Engineer: The target is a cyclic nucleotide-binding domain-containing protein from Helicobacter: MKRKALSLIGVFAHLSEKSIESLEAISKLHYLKRNGVLHYEGERIEHACFLARGKVELYKMNKNDNEMFLCYVDSESAGTRMINAFGAFVPYVAAANVRALESSEIVMLELTKLHQLVLSDIEISNALMSEFMDKLIVFKNFVNFKEMNDSTSRVAYFLL

The starting design is a 64-residue minibinder: METKEEILDKREELRKEFKKNRKLTLDELAGYYKRVQSLLIQLIEAIEEEGDEETKAAAIIIFS

Computed backbone of the complex, before any changes:
């Protein structure tokens, strides 16, 4: 159920019982069948999505109607199972389409409700911020490596 | 406008404070969360305005 789905998500794996109950209270389970779409590029997103079971792919469409594959989010492999890490902190416009490759179970946390928990539960706050900071470090390393071969940009400046 | 050195100093201070092995107050927690939100908005804007296609793709992959 919702408790079981939350326990499978690595970001939340070490939370106390009380903190898990708080997340459970604001969470909704969303089921996708194979080829079901979670959201399309361009949609405004105001919730955090975590993959509890299954597998999704992220892709974009080009002008010629060709799909441009970006990555997978998989319940069995490495990664944090976050489908949109930005959605844990701010509303954002989806930069990619997200489609299920098999039957999938998504935990959805509405941002306004999650924000209230983050401000009142240090364990939830630390879990999300620590995970985001780790992703930011990886992105910084990418930009630093790329900068060795490119001119300076505002992105590189911001991260340096 | 902040200088590069000032931005780097502020980011490192935030990382050190967040990784401290002590209990945070609710006020400190609220401050950290708002700083992350602010940095994220700026980062999203920078990627959208100045990122090439490789950088935009990397952001999608890494933050997913």
């Amino acid at each position: 159920m919702k408790r079981k789905a939350l326990s499978l998500i690595g970001v939340f794996a070490h939370l106390s019982e009380k903190s898990i109950e708080s997340l459970e209270a604001i969470s909704k389970l969303h089921y996708l069948k194979r080829n079901g779409v979670l959201h399309y590029e361009g949609e405004r997103i105001e919730h955090a999505c975590f993959l509890a079971r299954g597998k999704v792919e992220l892709y974009k469409m080009n002008k010629n109607d060709n799909e441009m594959f970006l990555c997978y989010v998989d319940s069995e492999s490495a990664g944090t199972r976050m489908i949109n890490a930005f959605g844990a902190f701010v509303p954002y416009v989806a930069a990619a389409n997200v489609r299920a490759l098999e039957s999938s179970e998504i935990v959805m946390l509405e941002l306004t409700k999650l924000h209230q928990l983050v401000l009142s539960d240090i364990e939830i706050s630390n879990a999300l911020m620590s995970e985001f900071m780790d992703k930011l470090i990886v992105f910084k390393n990418f930009v630093n490596f790329k900068e060795m071969n490119d001119s300076t940009s505002r992105v590189a400046y911001f991260l340096l | 406008m902040e200088t590069k050195e000032e931005i780097l100093d502020k980011r490192e201070e935030l990382r050190k404070e967040f990784k401290k092995n002590r209990k945070l107050t609710l006020d400190e927690l609220a401050g950290y969360y708002k700083r992350v939100q602010s940095l994220l908005i700026q980062l999203i804007e920078a990627i959208e305005e100045e990122g090439d296609e490789e950088t935009k793709a990397a952001a999608i992959i890494i933050f997913s």

How does it sit on the target?

Analyst: All three of its helices make contact. In helix 2, Tyr33, Val36 and Leu40 gather around the target's Phe89, part of a hydrophobic patch with Phe86 and Phe132. Helix 3 runs past the target's Phe139 and Phe142 to reach the same patch, while helix 1 stretches from the target's C-terminal end to its Met129. Every structure here is a prediction, and every binding outcome is inferred from those structures, with nothing measured.

Engineer: What does arginine in place of the binder's Lys4 do?

Analyst: Lys4, early in helix 1, rests against the target's Tyr157 and Leu160, with a backbone hydrogen bond to Tyr157. Predicted binding is essentially unchanged, so the starting design stays. Arginine touches only Tyr157, which suggests the other interactions add little.

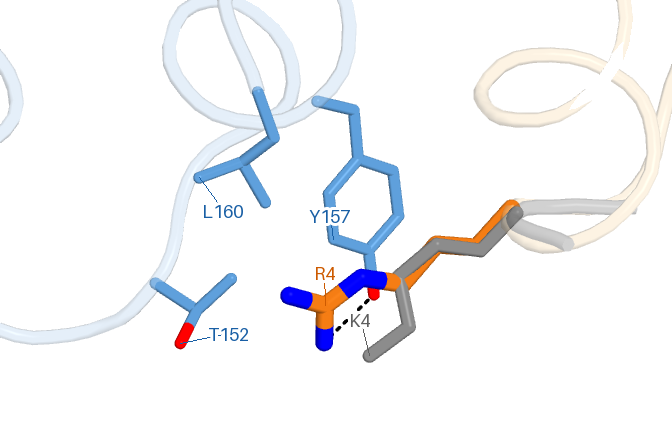
Arginine in place of Lys4, with the old side chain gray, the new one orange, and target residues Thr152, Tyr157 and Leu160 blue. Dashes in these pictures mark polar contacts in a single prediction; the text counts only contacts that most of the models share.

Engineer: And histidine in place of Leu40, in helix 2?

Analyst: Leu40 lies against the target's Phe86, Phe89 and Phe132. The mutation is predicted to weaken binding and is dropped. Histidine reaches all three rings and the target's Val90 too, but burying its polar nitrogens there probably costs more than the contact returns.

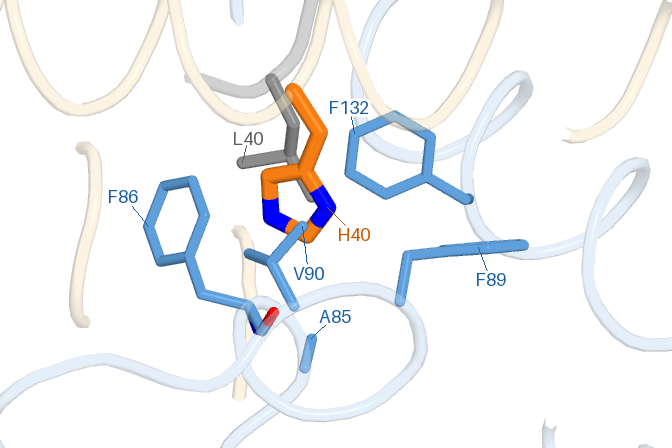
Histidine in place of Leu40, with target residues Phe86, Phe89, Val90 and Phe132.

Engineer: What about isoleucine in place of Leu40, against those same rings?

Analyst: That is predicted to boost binding, and the variant becomes the best design so far. Isoleucine keeps the same partners, and the binder's Leu43 now reaches the target's Phe86. A differently branched hydrocarbon may simply fit the patch better.

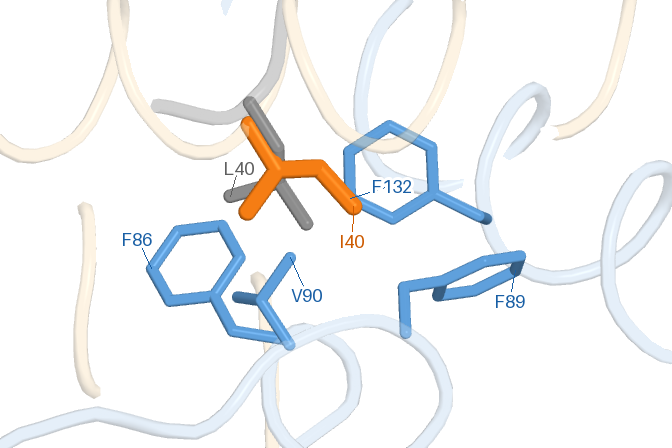
Isoleucine in place of Leu40, with target residues Phe86, Phe89, Val90 and Phe132.

Engineer: With Ile40 carried forward, how does arginine in place of Ile61 fare?

Analyst: Ile61, in helix 3, touches Leu70 and Cys71 on a target strand. Predicted binding stays about level, so isoleucine remains. Arginine loses Cys71 but hydrogen-bonds to the backbone of Leu70, plausibly an even trade.

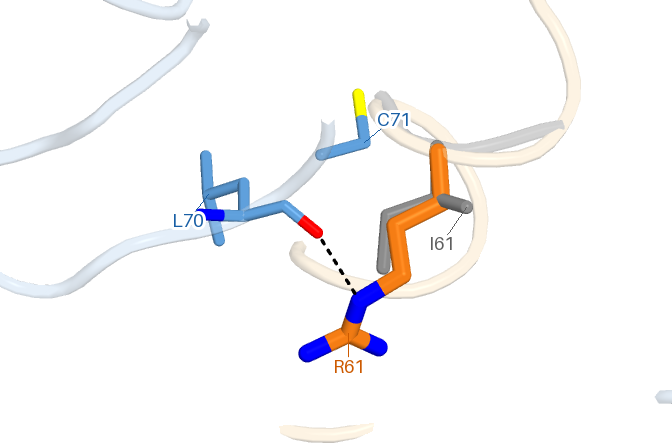
Arginine in place of Ile61, with target residues Leu70 and Cys71.

Engineer: What happens with glutamate in place of Leu43?

Analyst: This helix 2 leucine contacts the target's Phe86 and Phe158. The mutation is expected to reduce affinity and is not kept. Glutamate loses both rings and only grazes the target's Phe139. Its charge is probably unwelcome on so oily a surface.

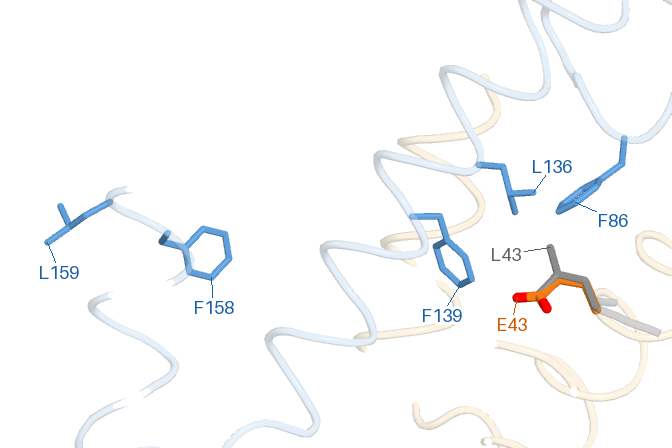
Glutamate in place of Leu43, with target residues Phe86, Phe139 and Phe158.

Engineer: And leucine in place of Phe63, at the end of helix 3?

Analyst: Phe63 nestles among the target's Ala85, Phe86, Phe132, Lys135, Leu136 and Phe139, and shares a backbone hydrogen bond with Ala85. Predicted binding is sharply reduced, so phenylalanine stays. Leucine preserves that bond but no longer reaches Phe132, Leu136 or Phe139, apparently leaving the pocket underfilled.

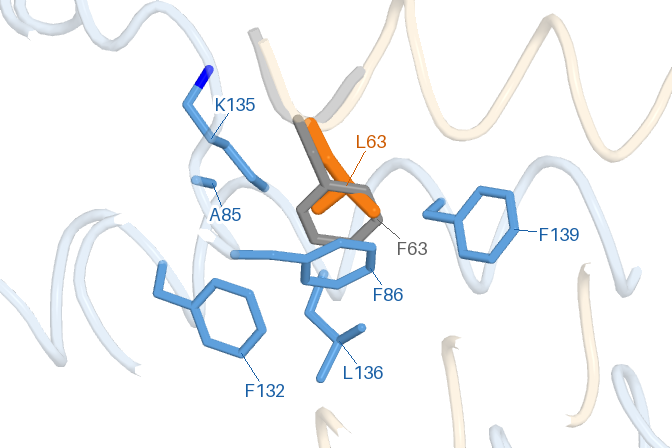
Leucine in place of Phe63, with target residues Ala85, Phe86, Phe132, Leu136 and Phe139.

Engineer: What comes of methionine in place of Arg11?

Analyst: In the best design so far, this helix 1 arginine has no lasting contact with the target. The mutation is predicted to strengthen binding and is carried forward. Methionine settles against the target's Phe132 and Leu136, and the pose shifts, bringing the binder's Lys4 and Glu5 onto the target's Val143. A flexible, nonpolar side chain likely lets helix 1 join the hydrophobic interface.

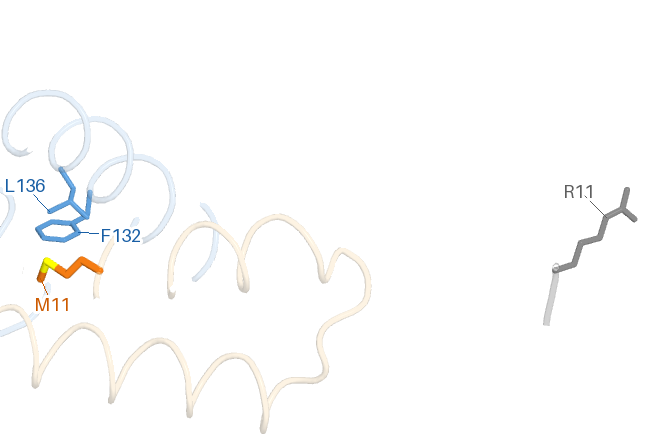
Methionine in place of Arg11, with target residues Phe132 and Leu136.

Engineer: How about tryptophan in place of Ser64, at the binder's C-terminus?

Analyst: Ser64 hydrogen-bonds to the backbone of the target's Ile83 and, through its own backbone, to the target's Lys135. By the model, this variant is less likely to bind, and it is set aside. Tryptophan spreads over target residues including His39, Leu58 and Tyr92, but both hydrogen bonds disappear. The added surface seems not to repay them.

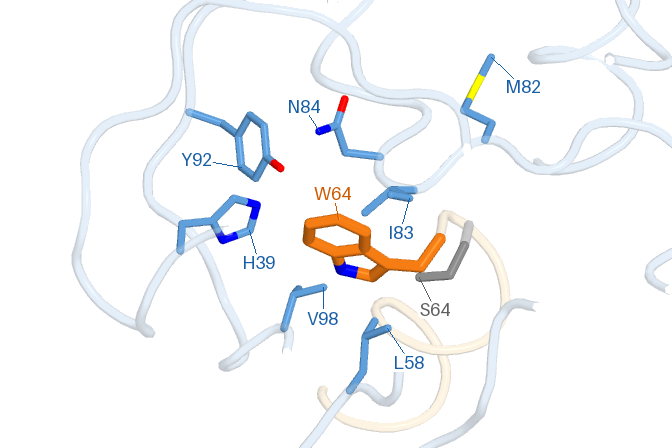
Tryptophan in place of Ser64, with target residues His39, Leu58, Ile83 and Tyr92.

Engineer: What does aspartate in place of Tyr33 do?

Analyst: From helix 2, Tyr33 touches the target's Phe89, His115, Val118 and Met129 and hydrogen-bonds to its Ala88 backbone. The mutation is predicted to diminish binding, so tyrosine stays. Aspartate hydrogen-bonds to His115 and touches the target's Leu119, but is probably too short and polar to replace the ring's packing.

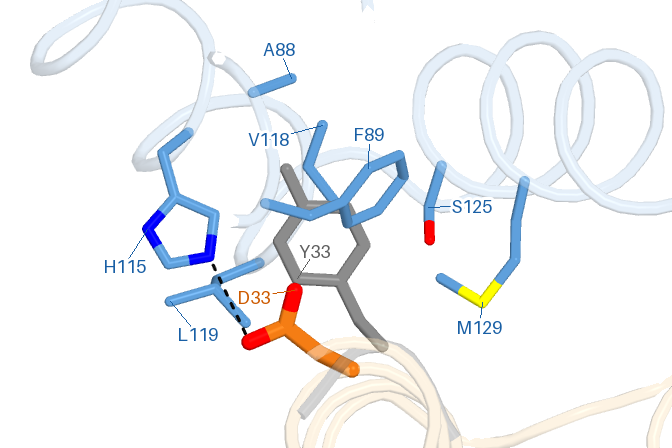
Aspartate in place of Tyr33, with target residues Ala88, Phe89, His115 and Leu119.

Engineer: And valine in place of Phe63, in the pocket between the target's Phe86 and Phe139?

Analyst: Predicted binding is greatly reduced, and the variant is dropped. Valine holds the backbone hydrogen bond to the target's Ala85 but leans only on its Phe86 and Lys135. Together with the leucine result, this suggests the pocket needs the size and shape of a ring as well as its hydrophobicity.

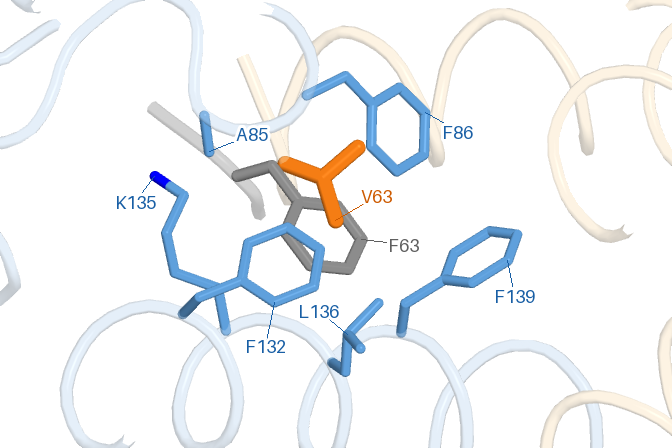
Valine in place of Phe63, with target residues Ala85, Phe86, Lys135 and Phe139.

Engineer: What about lysine in place of Leu43?

Analyst: At this stage Leu43 touches only the target's Phe86. The variant is far less likely to bind, by the model, so leucine remains. Lysine exchanges Phe86 for the target's Phe139, and the start of binder helix 1 loses contacts. Since both charges fare poorly, the position probably needs a nonpolar side chain.

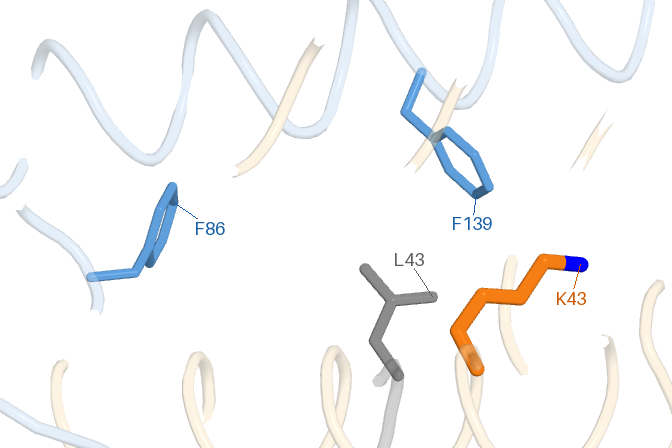
Lysine in place of Leu43, with target residues Phe86 and Phe139.

Engineer: How does aspartate in place of Ala57 fare?

Analyst: Ala57, in helix 3, just brushes the target's Leu70. Expected affinity is about the same, and alanine is retained. Aspartate rests on Leu70 and forms a salt bridge with the target's Lys60, as does the binder's Glu53. Such pairs may gain little over their interactions with water.

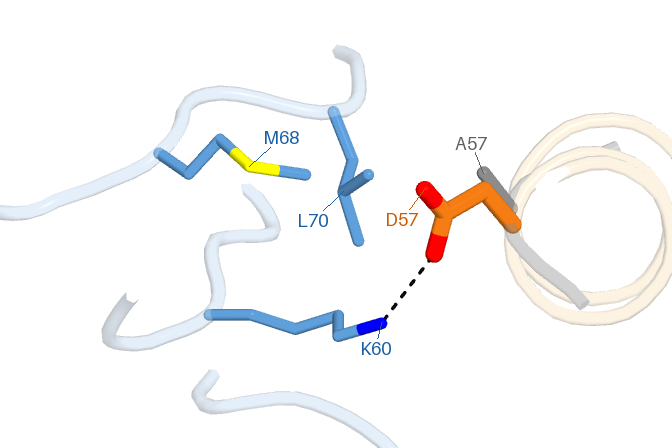
Aspartate in place of Ala57, with target residues Lys60, Met68 and Leu70.

Engineer: And valine in place of Lys4, which now lies on the target's Val143?

Analyst: Predicted binding hardly moves, so lysine stays. Valine only skims the target's Phe139 and Val143. Arginine was also neutral in the earlier pose, so this position appears to contribute little.

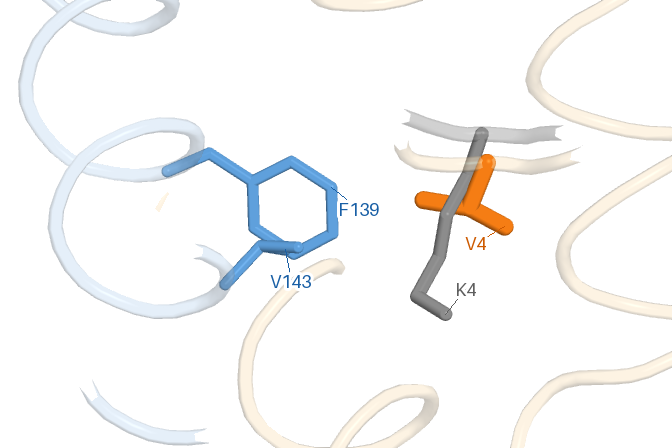
Valine in place of Lys4, with target residues Phe139 and Val143.

Engineer: What happens with leucine in place of Val36?

Analyst: Val36, in helix 2, meets the target's Phe89, Met129 and Phe132. The mutation is expected to enhance affinity, making this the best design so far. Leucine keeps those partners and adds the target's Met133, which the binder's Leu14 now touches too. The longer side chain probably fills space that valine leaves open.

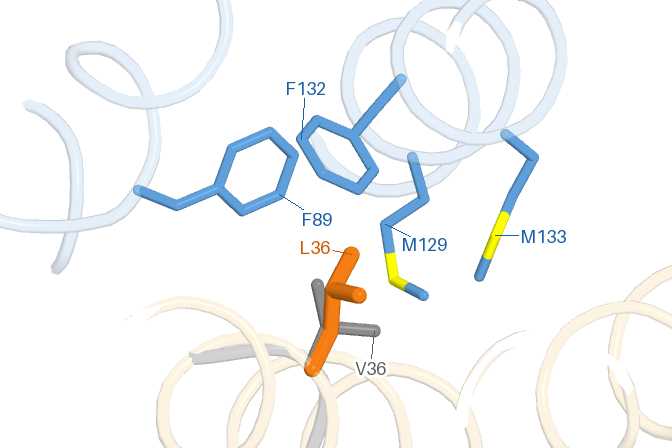
Leucine in place of Val36, with target residues Phe89, Met129, Phe132 and Met133.

Engineer: What about proline in place of Ala58?

Analyst: Ala58 sits within helix 3, against the target's Phe142. Proline is predicted to weaken binding severely and is discarded. It still touches Phe142, but contacts along binder helix 1 rearrange. Proline lacks the amide hydrogen that a helix uses for hydrogen bonding, so strain in the binder is a likely cause.

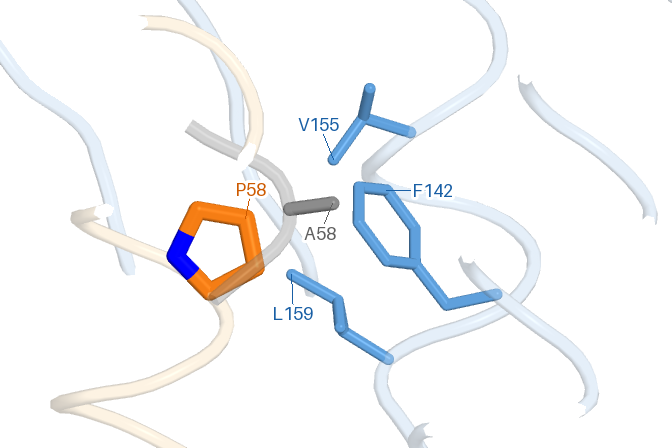
Proline in place of Ala58, with target residues Phe142, Val155 and Leu159.

Engineer: And phenylalanine in place of Ile41?

Analyst: Ile41, in helix 2, touches only Val90 in a target loop. Predicted binding is much the same, so the mutation is not adopted. The ring makes only glancing contact with Val90, suggesting there is no pocket here for extra bulk.

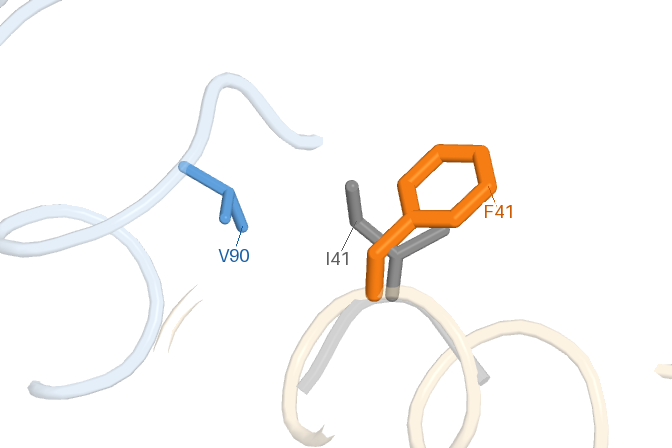
Phenylalanine in place of Ile41, with target residue Val90.

Engineer: What does arginine in place of Leu36 do?

Analyst: Leu36 lies among the target's Phe89, Met129, Phe132 and Met133. The mutation is predicted to diminish binding greatly, and leucine stays. Arginine loses Phe132 and Met133, while the binder's Tyr33 loses its hold on the target's Ala88 and Phe89. A charge in this hydrophobic patch probably unsettles its neighbours as well.

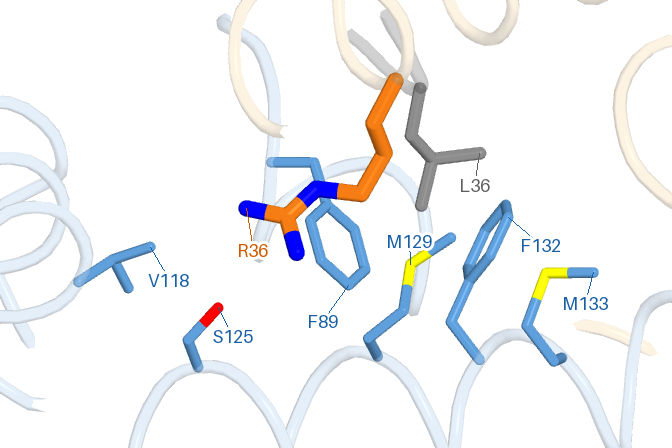
Arginine in place of Leu36, with target residues Phe89, Met129, Phe132 and Met133.

Engineer: How about valine in place of Ile41, against the target's Val90?

Analyst: Predicted binding is effectively unchanged, and isoleucine remains. Valine keeps that contact. With smaller and larger hydrophobic residues both tolerated, size seems to matter little here.

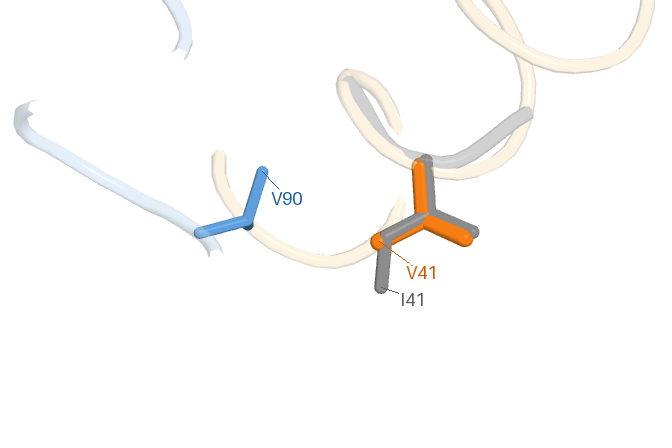
Valine in place of Ile41, with target residue Val90.

Engineer: And tyrosine in place of Asp52?

Analyst: Asp52, in the loop between helices 2 and 3, forms a salt bridge with the target's Lys146. The mutation is expected to reduce affinity substantially and is dropped. Tyrosine finds no stable partner on the target, and the start of binder helix 1 loses contacts. The aspartate may anchor this end of the binder, shape the loop, or both.

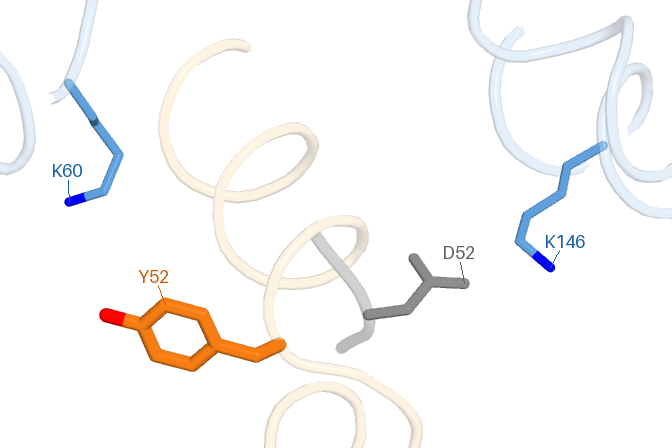
Tyrosine in place of Asp52, with target residues Lys60 and Lys146.

Engineer: Which design comes out best overall?

Analyst: The one with isoleucine in place of Leu40, methionine in place of Arg11 and leucine in place of Val36: METKEEILDKMEELRKEFKKNRKLTLDELAGYYKRLQSLIIQLIEAIEEEGDEETKAAAIIIFS

Its predicted binding is greatly improved over the start, and its interface is modelled with confidence.

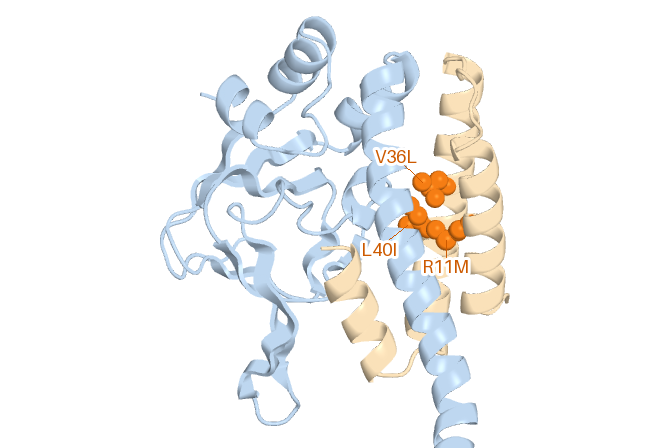
The whole final complex, with the target pale blue, the binder pale orange and the side chains that differ from the start as orange spheres.

Engineer: So what does this target want from a binder?

Analyst: The predictions favor well-fitted nonpolar side chains over the target's Phe86, Phe89, Met129, Phe132, Met133 and Leu136. On the binder, that means methionine at 11, leucine at 36 and 43, and isoleucine at 40, with the ring of Phe63 filling its pocket and Tyr33 supplying both packing and a hydrogen bond. Around that core, they favor keeping the salt bridge of the binder's Asp52 and the hydrogen bonds of its Ser64. Binder positions 4, 41, 57 and 61 tolerate the mutations tried, without predicted gain.

The predictions argue against charge at binder positions 33, 36 and 43, histidine at 40, smaller side chains at 63, proline within helix 3, and bulky aromatics at 52 or 64. Extra contacts alone are a poor guide, since the modelled gains all come from hydrophobic side chains that suit the target's central patch.